The target was a cupin domain-containing protein from Sphingomonadales.

Target sequence: MVDVVTDVASFRADEAWGGKRIATFGDTRTDLLWTDKPFHWHTNSADEVFVVLNGRVDMRYRDAGLEKRVWLEAGDMMVIRQGEEHVATPDGEVRLLIVASPAEKED

Starting minibinder sequence: MEELRKKILKKLYEKIRPKLENPDDSSSHIMITVEVDGKKYVVAVPEVFEDPNKYILTVFVEDEKGDPDYENEVFSEEISIEELEKIYKELEQ

Here is the predicted structure of the unmutated complex.
Amino acid sequence: MVDVVTDVASFRADEAWGGKRIATFGDTRTDLLWTDKPFHWHTNSADEVFVVLNGRVDMRYRDAGLEKRVWLEAGDMMVIRQGEEHVATPDGEVRLLIVASPAEKED
Amino acid sequence: MEELRKKILKKLYEKIRPKLENPDDSSSHIMITVEVDGKKYVVAVPEVFEDPNKYILTVFVEDEKGDPDYENEVFSEEISIEELEKIYKELEQ
């Protein structure tokens, strides 16, 4: 069965950063999210691809202890590995696709 | 501070309970505003992939825009879903 997701630009959740699980492929999750509020500085326990579907996001992150900043416009994405500090601040309302998977274990 | 902590955690559980009962309702992050004793707080919970029974949460005072006040963290804590449920039931009667 094929699942189709449409009308992404009008998607909303009951709370900021809420959303809907689109699909799961093994240990990989794909979620459609909505938010109009900043999160907070944190790290993830998993690897993540952060895709902006609609709107734009001011993404701050730390690289070797230095704070850096990038605007992500619709169609842009960022790969955030386990342990990398970041905080996403939307400019108004945004819709996101989050793809998350456990970090690869090394031998 | 323990009474405030428990009241905030009860409201957190109320928010996540429907998600536990509906697997299509998902979020990589949880963020809610709660009001306790006339004051508003923002609870932020990033997902912990390796242990779905564990939350690592941070609570901030809510600012005038409704955003977390990063300069005013109230507490941060690792807690299990089972422990959240116990707090919820204890306060709900």

All structures and shifts in binding were predicted by computation, and none was confirmed by measurement.

The first candidate, S27L, was predicted to bind far better than the starting design. In a binder loop, S27 had hydrogen-bonded to the backbone of target W17 and rested against G18, whereas leucine only grazed target R21. Elsewhere, binder S26 settled against target D31 and binder E50 gained a hydrogen bond to target S45, while binder M31 left target P38. Leucine may have helped by reshaping the loop, but its own contacts did not explain so large a gain. This candidate became the reference, the best design so far and the basis for the next change.

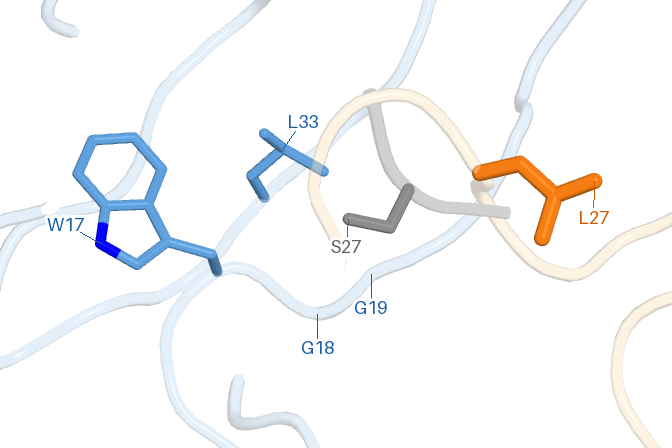
S27L, with the old side chain in gray, the new one in orange, and target W17, G18, G19 and L33 in blue. The close-ups each come from a single predicted structure, whose polar contacts are dashed; a bond that most other predictions lack is treated as absent in the text.

In a word, the prediction for Y70W was better. Tyrosine in this binder loop had lain against target F39 and H40 and hydrogen-bonded to the F39 backbone. Tryptophan preserved these interactions and also reached target P38 and V87, suggesting that its larger ring system covered more of a mostly nonpolar patch. The change was carried forward.

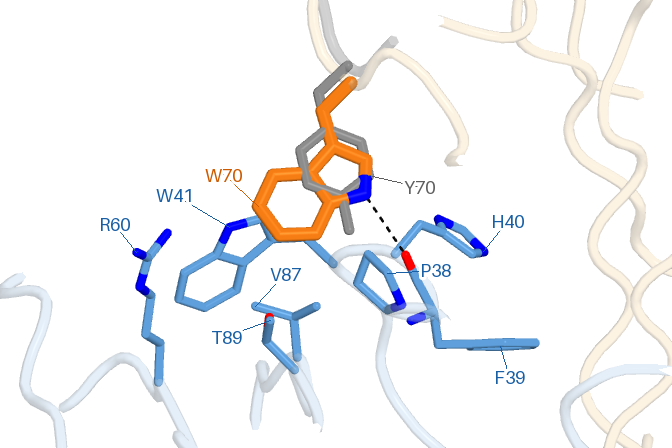
Y70W, shown with target residues including P38, F39, H40 and V87.

Against the target, I32V made for an essentially unchanged binder in the prediction. Both isoleucine and the shorter valine, on the binder's first strand, leaned on target E15, so the extra carbon apparently contributed little. The reference kept I32.

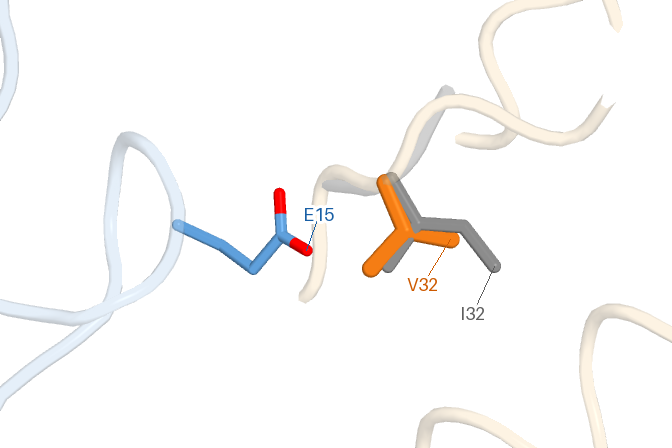
I32V beside target E15.

Compared with the reference, H29P was predicted to leave a far poorer binder. H29, on the first strand, had nestled against target W17, L33 and F39; proline made no lasting contact, and the binder shifted on the target. The preceding loop slipped by a residue, with binder D25 and L27 replacing D24 and S26 in backbone hydrogen bonds to target R21 and G19. Proline lacks a backbone NH and fits strands poorly, so the loss probably reflected a distorted backbone as well as the missing histidine ring. The change was discarded.

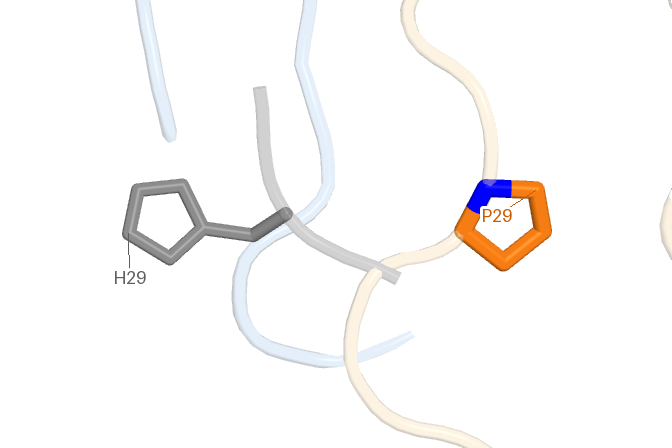
H29P, with the old binder laid onto the new pose and no target residue near enough to draw.

The computed effect of I81K was best described as neutral. Neither isoleucine nor lysine at this site in the binder's second helix held a contact with the target, which probably explained the tolerance for a new charge. Binder T58 picked up a contact with target H40 to no evident benefit, and the reference stood.

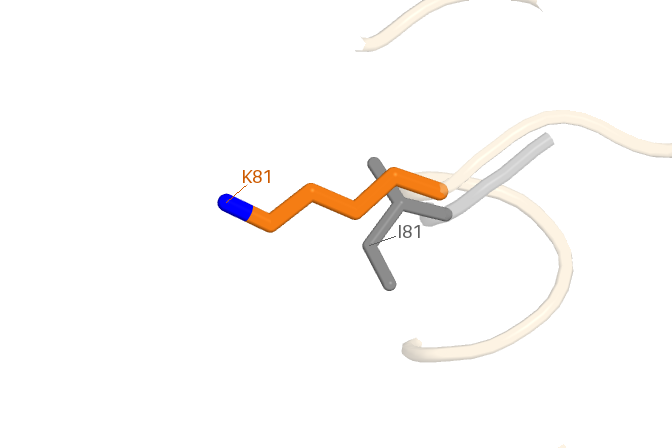
I81K, with no target residue near enough to draw.

P46E made for a better predicted binder. Proline, on the binder's second strand, had sat against target F39 and H42. Glutamate retained both contacts and added a hydrogen bond to target H40, plausibly because its carbon stem could pack while its carboxylate reached a polar partner.

Other contacts moved too, and may have shared in the gain. Binder S28 now hydrogen-bonded to target D31 and binder I30 met target E15 and G18, while the losses included the salt bridge from binder K15 to target E15. The reference became S27L/P46E/Y70W.

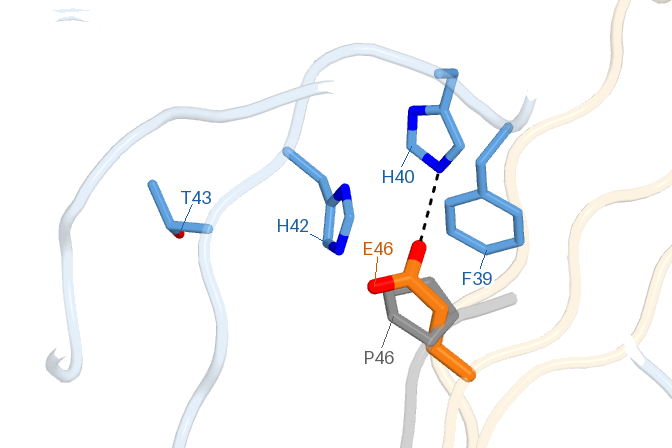
P46E with target F39, H40, H42 and T43.

Against this reference, E50D was predicted to leave binding about the same. The binder's loop glutamate had only brushed target S45 and Q82, and the shorter aspartate made no persistent contact. There was apparently little to lose, and E50 stayed.

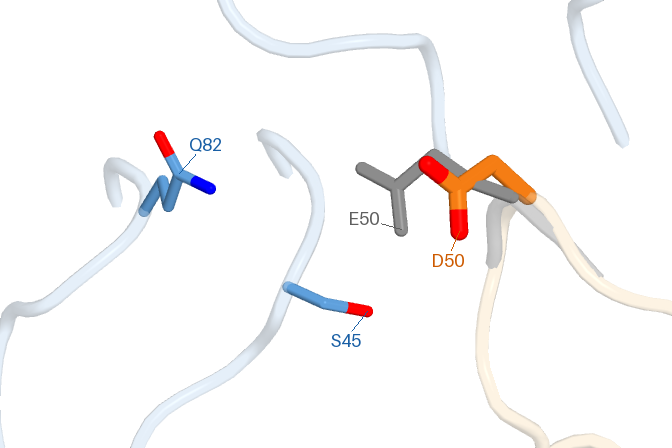
E50D with target S45 and Q82.

For I32M, the predicted verdict was neutral. Methionine on the first strand lay against target E15, just as isoleucine and valine had, suggesting that this contact was insensitive to side-chain shape. The salt bridge between binder K15 and target E15 returned without improving the candidate, and the change was not kept.

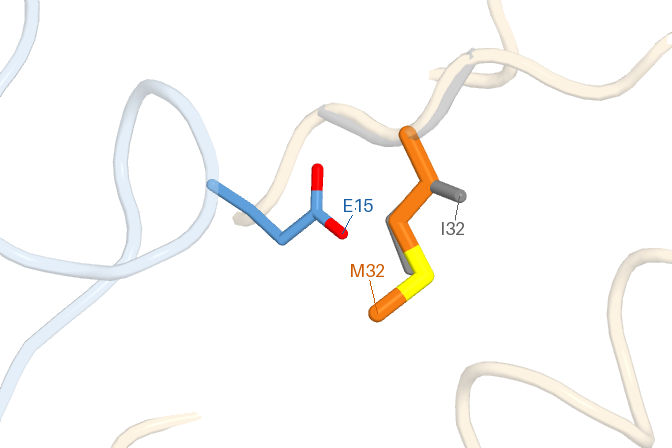
I32M beside target E15.

As modelled, G66S made for a worse binder. Glycine in this binder loop had formed a backbone hydrogen bond to target K37, which serine exchanged for a contact with P38. Binder D67 and W70 both lost touch with target P38, and binder E46 with target H42. New contacts from binder I30 to target W17 and from binder P68 to target V87 did not compensate. Glycine allows backbone angles that other residues resist, and the loop may have depended on that freedom. G66 was retained.

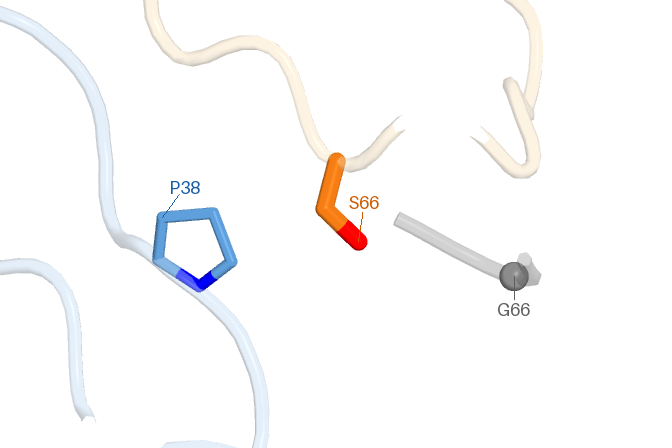
G66S near target P38, with the old binder laid onto the new pose.

Relative to the reference, F49L was expected to leave binding essentially unchanged. Phenylalanine in this binder loop had fitted against target R29, A46, A100, S101 and P102, and leucine covered the same residues. The backbone hydrogen bonds to target R29 and S45 disappeared, while binder I30 gained a contact with target W17. A bulky nonpolar side chain seemed sufficient, aromatic or not. The reference kept F49.

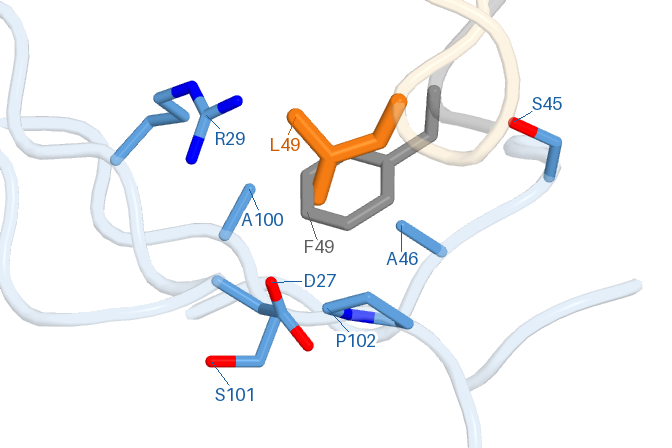
F49L among target residues including R29, S45, A46, A100, S101 and P102.

Summed up in a word, the prediction for E47L was worse. E47, on the binder's second strand, had formed salt bridges with target R21 and R29, whereas leucine merely skimmed R29 and S45. Binder F49 also lost its backbone hydrogen bond to target R29, and binder H29 its contact with target W17, although binder S28 gained a hydrogen bond to target R21. The likeliest cause was that the arginines had lost their negative partner. The candidate was set aside.

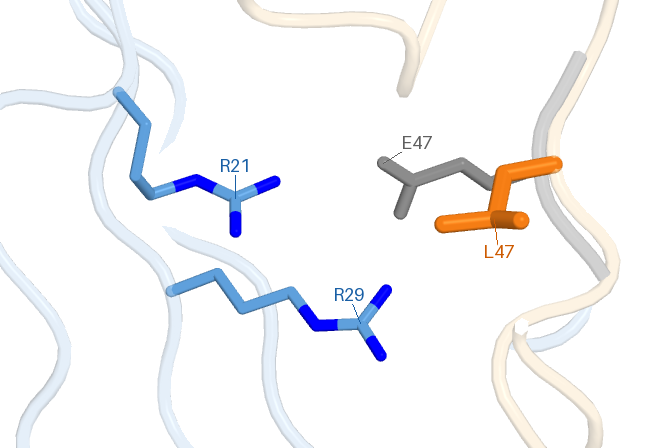
E47L with target R21 and R29.

W70Y made for a poorer binder in the calculation. Returning this loop position to tyrosine preserved the contacts with target F39 and H40 and the hydrogen bond to the F39 backbone, but gave up P38 and V87. The result mirrored Y70W, now with E46 present in the binder, and strengthened the inference that the broader ring system mattered. W70 remained.

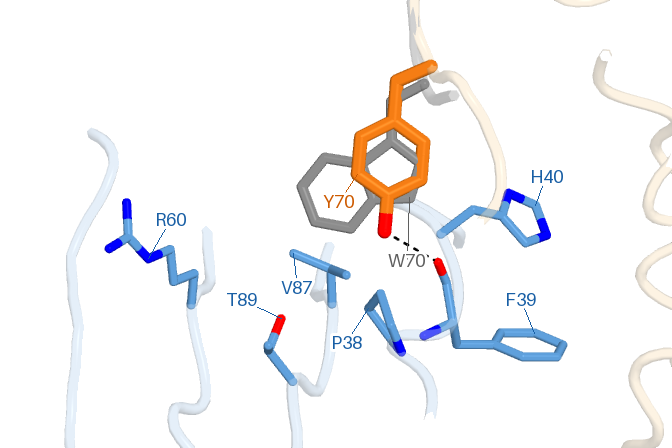
W70Y, shown with target residues including P38, F39, H40 and V87.

Set against the reference, M31E was predicted to weaken binding. Methionine on the binder's first strand had touched target A16, W17 and F39, and its backbone had hydrogen-bonded to that of A16. Glutamate kept this bond and the aromatic neighbors but no longer packed against A16. Placing a charge against those rings probably cost favorable interactions with water, and unlike binder E46, this glutamate gained no hydrogen bond in return. The change was dropped.

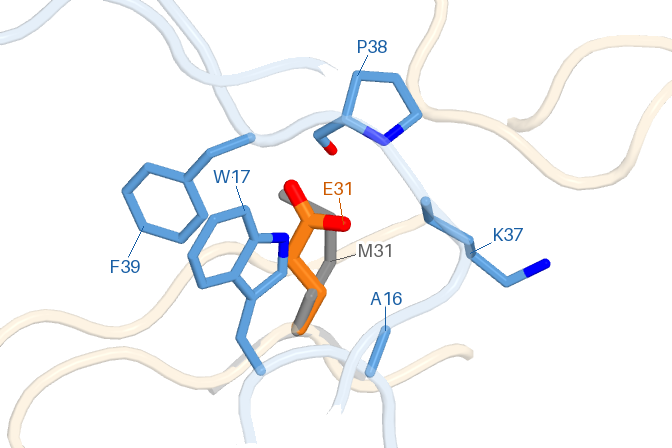
M31E with target A16, W17, K37, P38 and F39.

Neutral was the word for the computed outcome of D67N. Aspartate and asparagine are similar in shape, and each rested on target P38 from this binder loop, so the negative charge appeared dispensable. The reference kept D67.

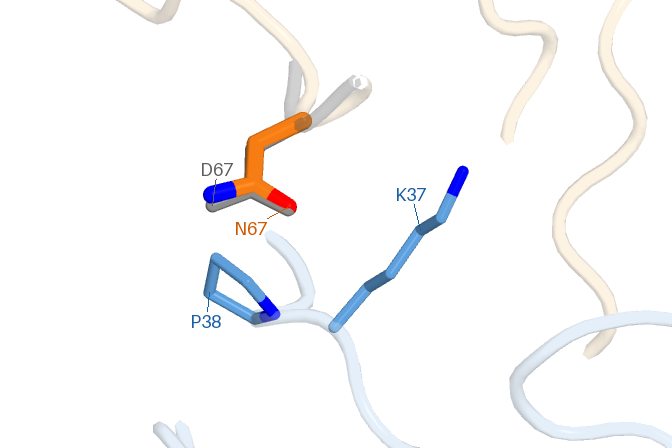
D67N with target K37 and P38.

Against the target, F49Y made for about the same predicted binding. Tyrosine held the loop's contacts with target R29, A46 and A100 and its backbone hydrogen bond to S45, but lost S101, P102 and the bond to R29. Binder I30 again met target W17. As with leucine, the site seemed to accept another large side chain without rewarding it, and the change was not adopted.

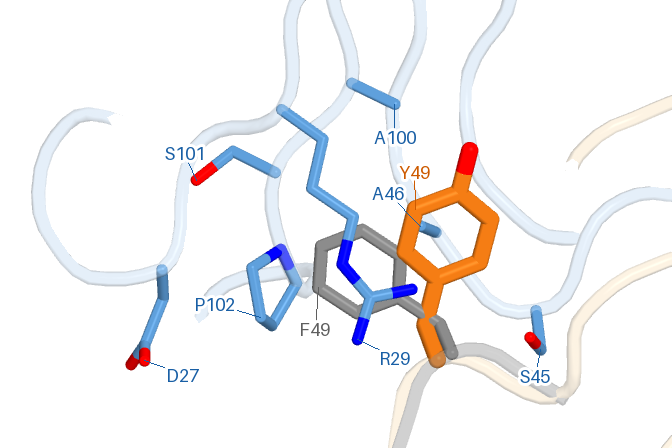
F49Y among target residues including R29, S45, A46, A100, S101 and P102.

Next to the reference, E50K was predicted to leave the binder much as it was. Lysine lost the faint contacts that the loop glutamate had made with target S45 and Q82. Since neither shortening the side chain nor reversing its charge mattered, the position probably contributed little to the interface. E50 was retained.

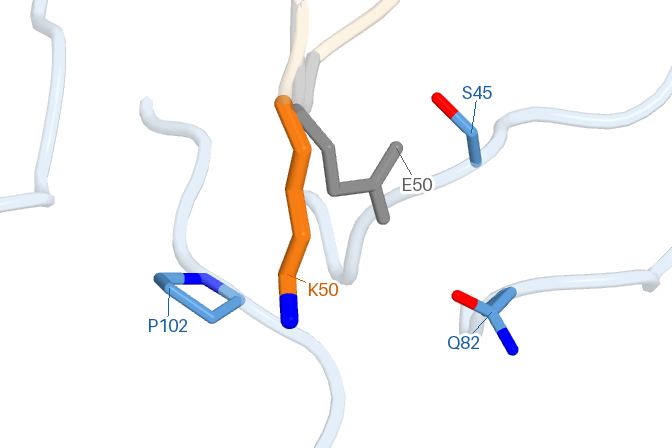
E50K with target S45, Q82 and P102.

The best design overall was S27L/P46E/Y70W, which was predicted to bind far better than the starting design and had a confidently modelled interface.

Final sequence: MEELRKKILKKLYEKIRPKLENPDDSLSHIMITVEVDGKKYVVAVEEVFEDPNKYILTVFVEDEKGDPDWENEVFSEEISIEELEKIYKELEQ

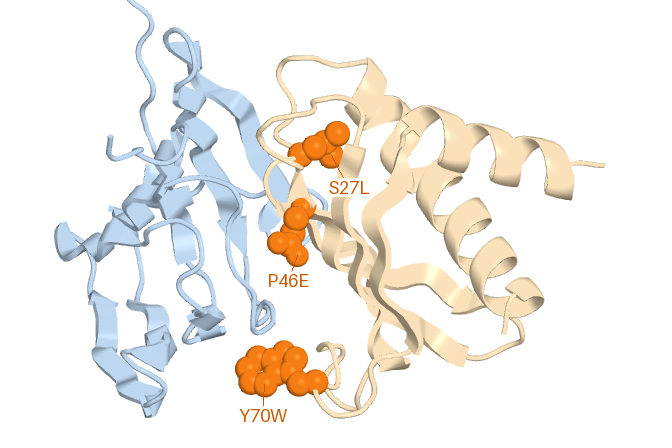
The whole final complex, with the target in pale blue, the binder in pale orange and the side chains of S27L/P46E/Y70W as orange spheres.

Taken together, the predictions favored a binder that covered the target's ring-rich surface around W17, P38, F39 and H40. On the binder, this meant histidine at 29, an uncharged, nonpolar side chain such as methionine at 31, and tryptophan rather than tyrosine at 70. Acidic side chains were favored where they had partners: binder E46 with target H40, and binder E47 with target R21 and R29. Leucine was strongly preferred to serine at binder position 27, for unclear reasons, in a stretch whose backbone paired with target A16, G19 and R21.

Binder position 49 accepted each large side chain tried, and positions 32, 50, 67 and 81 were indifferent to the changes made there. The predictions argued against putting proline in the strand at 29, placing a negative charge at 31, trading the acid at 47 for a nonpolar residue, and replacing the loop glycine at 66 with even the small serine.